Engineer: The target is a DUF1440 domain-containing protein from the Terrabacteria group.

Target sequence: MGSTTPLGAVVRGLVAGAVGTLAMDALLYARYRHGGGQENWRRWEFSGDVHGWDDAPAPAQVGRRLVEGVFQRKLPDSRARLVNNITHWAYGIVAGASYGLLAGSTSKPRVSFGPLFGAGVWATGYVVLPPAGLYKQIWKYDRVTLAKDLSAHLLYGTTTAAAFAALARR

Starting minibinder sequence: MSKKQKLFIKLIEIFLKHQSKHPNFFDFLIKNSDELIDAVKDSGVDSDLTDDIVDGLKAAKKNGPSDAFKVFLLLQAFFLSVVL

Backbone model:
Amino acid sequence: MGSTTPLGAVVRGLVAGAVGTLAMDALLYARYRHGGGQENWRRWEFSGDVHGWDDAPAPAQVGRRLVEGVFQRKLPDSRARLVNNITHWAYGIVAGASYGLLAGSTSKPRVSFGPLFGAGVWATGYVVLPPAGLYKQIWKYDRVTLAKDLSAHLLYGTTTAAAFAALARR
Amino acid sequence: MSKKQKLFIKLIEIFLKHQSKHPNFFDFLIKNSDELIDAVKDSGVDSDLTDDIVDGLKAAKKNGPSDAFKVFLLLQAFFLSVVL
């Protein structure tokens, strides 16, 4: 069994996070279709109801802050949808890198770490985003919404962990 | 570029410089703790979080992996603070 460098764990984590994000989006799309949604996957994945920064969800607002902060440029309202999509994928991919650093520091990456990781990502959103003004306090959301969100993140975390474990055997 | 952003870049630089010498990230944190501490102290960032990172690195140097896990979590919080 060969060891990997910390950078190798980051790269495996990035790939694993992309796989996890895909799995999560498949679940979200299945829920969309079950609820009566009519759009095909490509339109759904890219068409969101984001029309400008005033109605932009948390991923778009986080991405806005990153781009405007790093590049010192104001983004027009027409970019909010694109930034939302990019930030959603980047967040899942980057969170996978964090998973890789942690799991890569254990002697054996276990798929059972996945649900804990996913729950942690879910919980981080409800701890960090309300002080930033991007989420309501967790107790202001109905239980079905929270449960659906949690279950999507559990799938993300478990799939990320499984993908990382598979990459680590190589 | 802010002091936090400069510190973030410096920490990445130290990671890239040394990472290939270590079998995992926790070993990197433990064995490069002095350089990481110096980078944080030299950054001019003055916050409870950076103080906790310094204390955690000192503890990880002394006690090993359990304190390296604490540093990992504190570093995640720091990186998030750079974004937000």

Analyst: Every structure and change in binding discussed here is a computed prediction rather than a measurement.

Engineer: Would a binder with threonine in place of Ser20, valine in place of Gln76 and arginine in place of Leu84 bind less well than the starting design?

Analyst: Yes, it is predicted to bind less well. Val76 cannot make glutamine's hydrogen bond to target Ser98. Arg84 brings a charge near the target's hydrophobic Leu66 and Val128, while position 20 still grazes target Thr5. Either the lost bond or the charge could hurt, but their effects cannot be separated here.

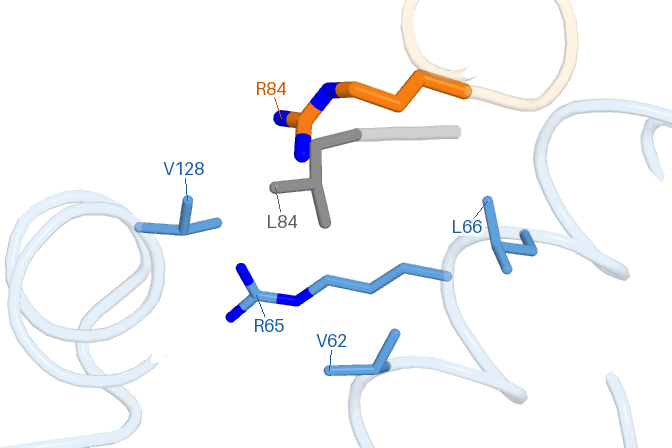
Arginine (orange) in place of binder Leu84 (gray), with target Val62, Arg65, Leu66 and Val128 in blue. These views use one predicted model apiece and draw its polar contacts as dashes; the discussion ignores those that don't recur across predictions.

Engineer: Is the variant with only glutamate in place of Leu84 a stronger binder?

Analyst: No, it is modelled as weaker. Leucine lightly touches target Val62, Arg65 and Val128, whereas glutamate finds no lasting contact. Despite that arginine, the patch seems to prefer a nonpolar partner.

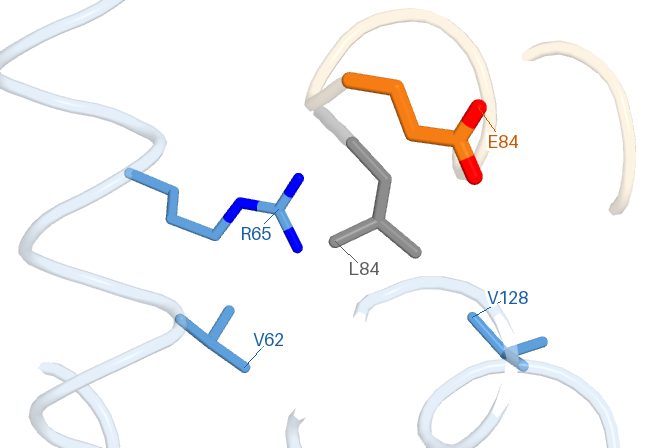
Glutamate in place of binder Leu84, with target Val62, Arg65 and Val128.

Engineer: With tyrosine in place of Asn24, how does the binder compare with the current lead?

Analyst: Its computed binding is worse. Both side chains rest against target Ser105 from a binder loop. The ring adds no new partner, and the contacts do not explain the drop.

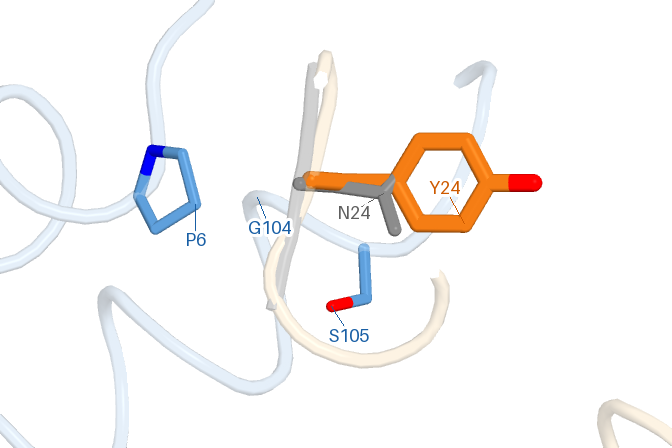
Tyrosine in place of binder Asn24, with target Pro6, Gly104 and Ser105.

Engineer: Is it true that serine in place of Gln19 would leave binding unaffected?

Analyst: Yes, predicted binding is essentially unaffected. This first-helix position loses its hydrogen bond to target Thr5 and its packing against Pro6 and Leu7, but still bonds to the Leu7 backbone. New contacts may compensate: binder Phe15 reaches target Leu101, and binder His22 and Phe25 meet target Pro6. The current lead keeps Gln19.

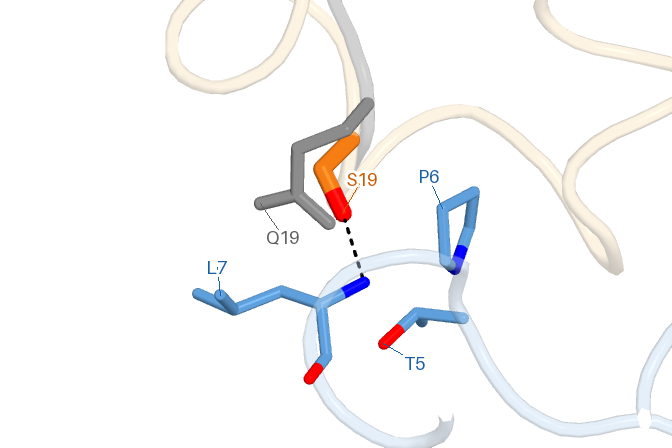
Serine in place of binder Gln19, with target Thr5, Pro6 and Leu7.

Engineer: Would valine in place of Asn24 weaken binding?

Analyst: Yes, in the prediction it does. Valine lies against target Gly104 as well as Ser105, and binder Phe25 gains target Pro6, so added contact is no guarantee of improvement. Since tyrosine also falls short, asparagine may suit the shape of this loop.

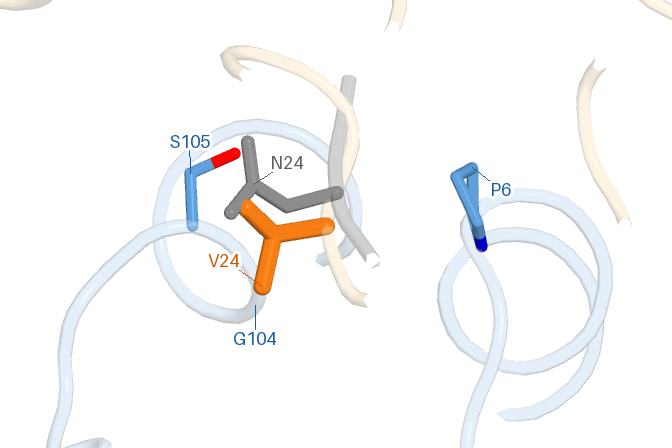
Valine in place of binder Asn24, with target Pro6, Gly104 and Ser105.

Engineer: Does glutamine in place of Phe25 make a stronger binder?

Analyst: No, it is predicted to be far weaker. In the binder's second helix, Phe25 presses against target Leu101 while its backbone hydrogen-bonds to target Ser105. The variant cannot be placed reliably, so its contacts are unknown, but losing a hydrophobic anchor is a plausible cause.

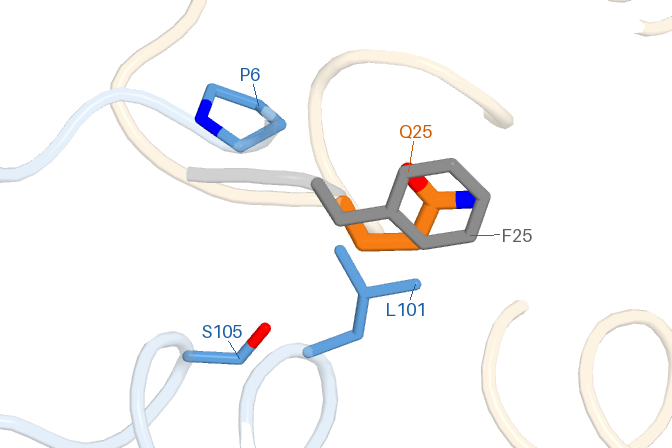
Glutamine in place of binder Phe25, with target Pro6, Leu101 and Ser105.

Engineer: How does glycine in place of Phe69 compare with the current lead?

Analyst: It is expected to bind comparably and is not adopted. The ring, on the binder's fourth helix, rests on target Leu102, and glycine gives up that contact. This packing appears dispensable.

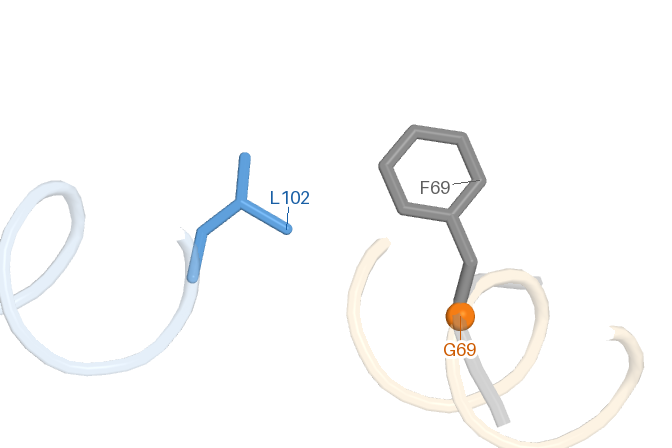
Glycine in place of binder Phe69, with target Leu102.

Engineer: Would alanine in place of Phe15 leave binding unchanged?

Analyst: No, predicted binding drops. Phe15 covers target Pro6 and Leu7, while alanine makes no persistent contact. A methyl group is probably too short to reach this nonpolar patch.

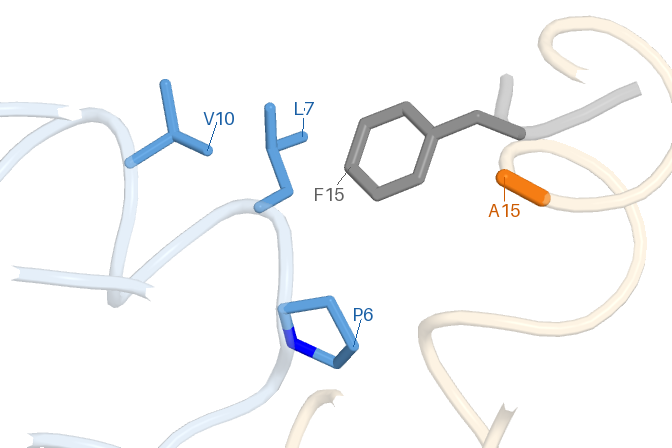
Alanine in place of binder Phe15, with target Pro6, Leu7 and Val10.

Engineer: Would a variant with serine in place of Pro23, histidine in place of Phe79 and phenylalanine in place of Leu80 bind less well?

Analyst: No, it is modelled to bind about as well. Leu80 only brushes target Thr124 and Val128, whereas Phe80 settles against both and against Tyr91. His79 gains a faint contact with target Val94, and position 23 still skims target Thr4 and Pro6. The fuller packing brings no net gain in this combination, so the starting design remains the current lead.

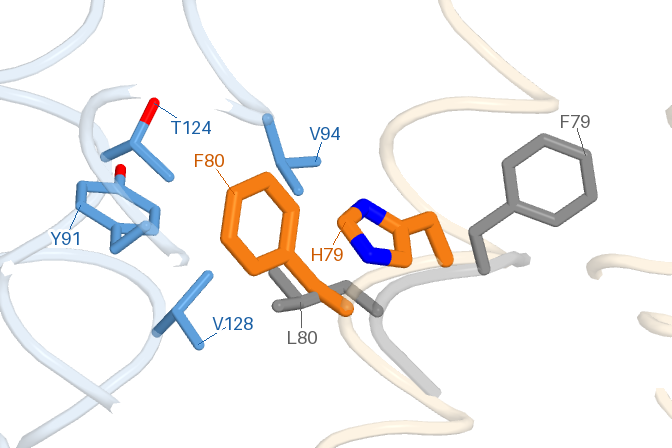
Phenylalanine in place of binder Leu80 and histidine in place of Phe79, with target Tyr91, Val94, Thr124 and Val128.

Engineer: Is the variant with tryptophan in place of Phe72 a stronger binder?

Analyst: Yes, it is predicted to be stronger and becomes the current lead. Tryptophan keeps the fourth helix packed against target Ser98 and Leu102 and adds a hydrogen bond to the Ser98 backbone. Binder Phe15 also reaches target Leu101. The likely advantage is that tryptophan combines a broad aromatic face with an NH donor, which phenylalanine's ring lacks.

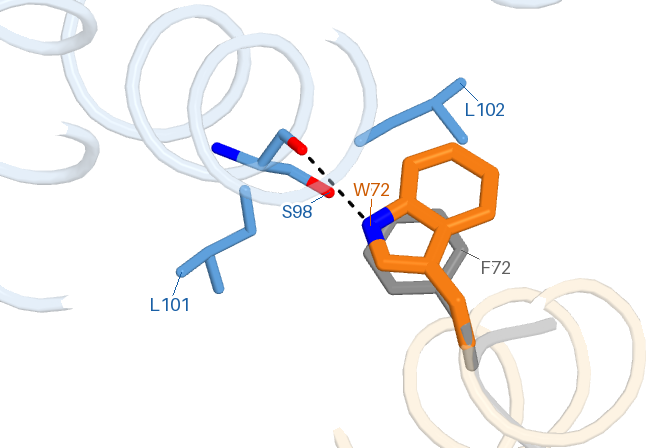
Tryptophan in place of binder Phe72, with target Ser98, Leu101 and Leu102.

Engineer: With serine in place of Pro23 as the only further substitution, how does binding compare?

Analyst: It is computed to be comparable, so the current lead stands. Serine grazes target Ser3 in addition to Thr4 and Pro6, but all these loop contacts are marginal.

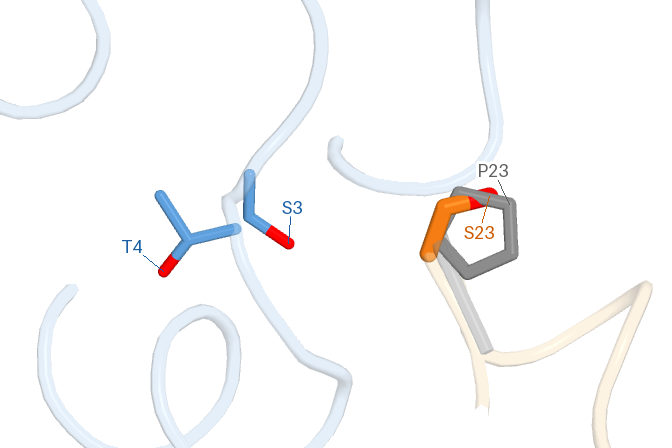
Serine in place of binder Pro23, with target Ser3 and Thr4.

Engineer: Is binding unaffected by combining serine in place of Pro23, aspartate in place of Ser47 and phenylalanine in place of Leu80?

Analyst: No, predicted binding rises, and all three enter the current lead. Phe80 replaces leucine's light touch with packing against target Tyr91, Thr124 and Val128, and binder Leu84 closes on target Val62. Ser23 stays peripheral, and position 47 has no stable target contact before or after. Phe80 is a tempting explanation, but no variant isolates it, and its earlier combination brings no gain.

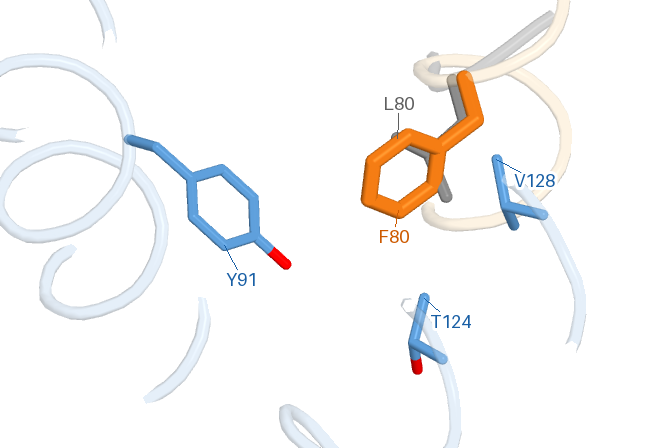
Phenylalanine in place of binder Leu80, with target Tyr91, Thr124 and Val128.

Engineer: Would the variant with leucine in place of Trp72 bind less well?

Analyst: Yes, far less well by prediction. Leucine still meets target Leu102 but loses both the packing and the hydrogen bond at Ser98. Binder Gln76 also loses its bond to that serine, and binder Phe15 leaves target Leu101. New packing between binder Phe79 and target Val94 apparently cannot compensate.

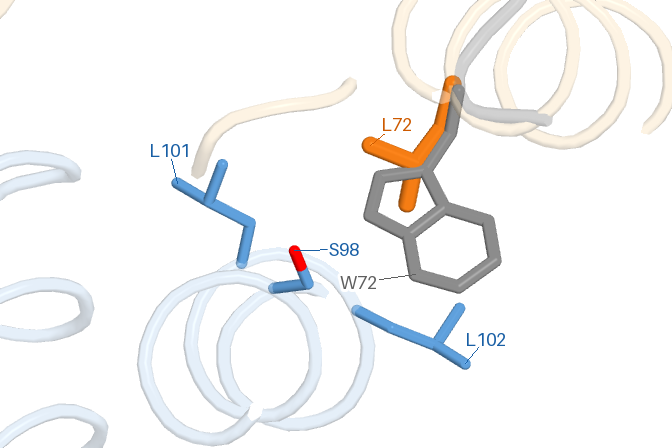
Leucine in place of binder Trp72, with target Ser98, Leu101 and Leu102.

Engineer: Does asparagine in place of Gln76 give a stronger binder?

Analyst: Yes, it is modelled as stronger and is carried forward. The shorter amide keeps the hydrogen bond to target Ser98, and binder Trp72 now bonds to that serine's side chain as well as its backbone. Asparagine may let these helical neighbours fit better around the serine.

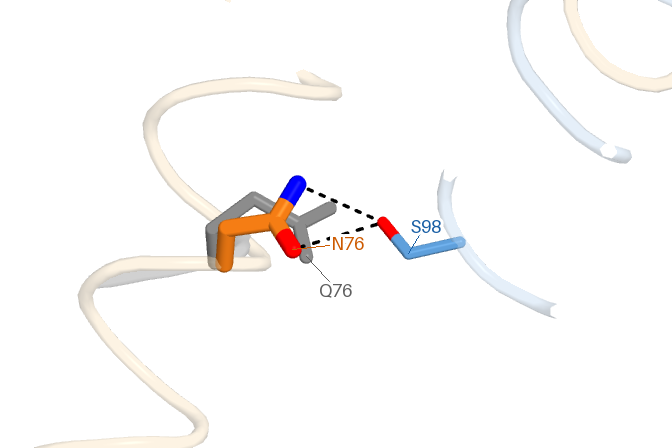
Asparagine in place of binder Gln76, with target Ser98.

Engineer: With lysine in place of Pro65, phenylalanine in place of Trp72 and isoleucine in place of Val83, how does the binder compare with the current lead?

Analyst: Its predicted binding is far worse. Phe72 lies against target Ser98 and Leu102 but lacks tryptophan's hydrogen bonds. Ile83 meets target Leu66 more fully than valine does, and position 65 stays off the interface. The lost bonds are the likeliest cause, though this variant alone cannot establish that.

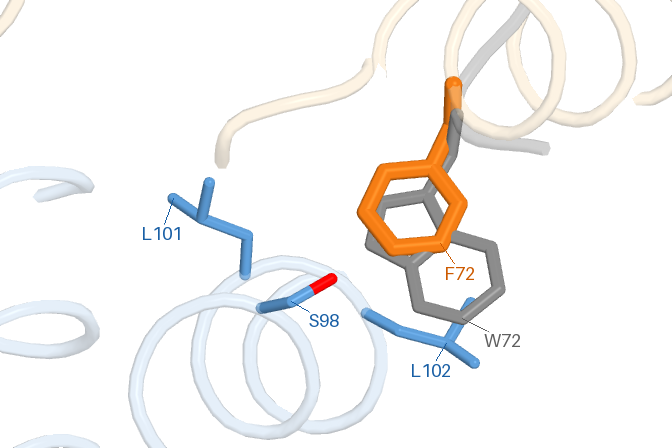
Phenylalanine in place of binder Trp72 in the combined variant, with target Ser98, Leu101 and Leu102.

Engineer: Would phenylalanine in place of Trp72, by itself, leave binding unaffected?

Analyst: No, computed binding falls steeply, so this substitution suffices for a large loss. Packing against target Ser98 and Leu102 survives while this position's hydrogen bonds disappear, suggesting that an aromatic ring alone cannot stand in for tryptophan.

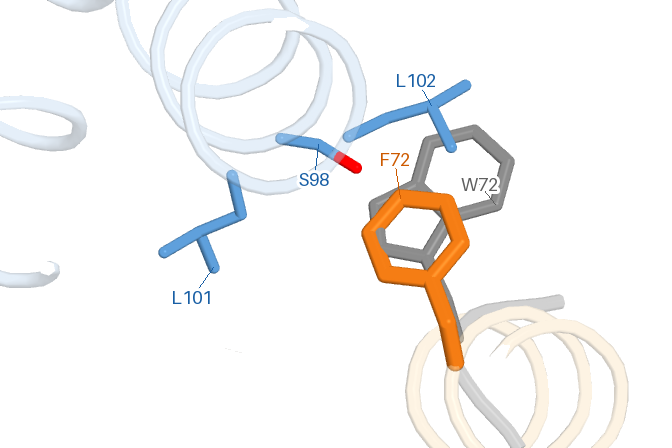
Phenylalanine in place of binder Trp72, with target Ser98, Leu101 and Leu102.

Engineer: Which design is best overall?

Analyst: The current lead, with serine in place of Pro23, aspartate in place of Ser47, tryptophan in place of Phe72, asparagine in place of Gln76 and phenylalanine in place of Leu80. It is predicted to bind far better than the starting design, and its interface is modelled with confidence.

Final sequence: MSKKQKLFIKLIEIFLKHQSKHSNFFDFLIKNSDELIDAVKDSGVDDDLTDDIVDGLKAAKKNGPSDAFKVWLLLNAFFFSVVL

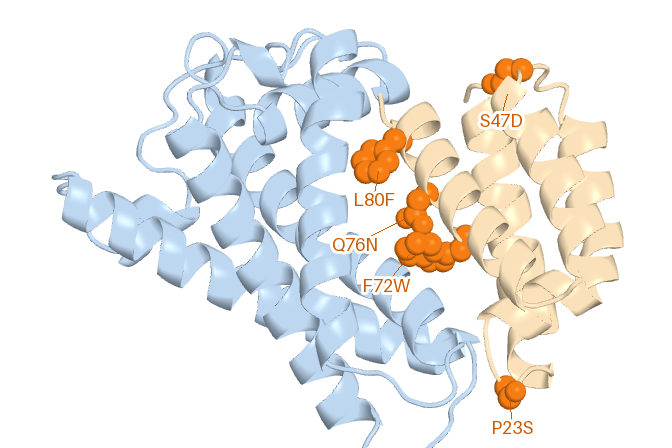
The final complex, with the target pale blue, the binder pale orange and the substituted side chains as orange spheres.

Engineer: What does this target want from a binder?

Analyst: The predictions favor hydrogen bonds to target Ser98 and Ser105, surrounded by hydrophobic packing. Ser98 is best served by binder Trp72, an aromatic donor, beside the short amide of Asn76. Binder Phe25 and Phe26 bond to Ser105 through their backbones while covering target Leu101 and Leu102. A large nonpolar side chain at binder position 15 suits target Pro6 and Leu7. Binder Phe80 and Leu84 cover the patch around target Val128, although Phe80's own contribution is unresolved.

The predictions argue against leucine or phenylalanine at binder position 72, glutamine at 25, alanine at 15, tyrosine or valine in place of Asn24, and probably any charge at 84. Positions 19, 23 and 69 tolerate the smaller residues tried, so a residue can touch the target without being essential.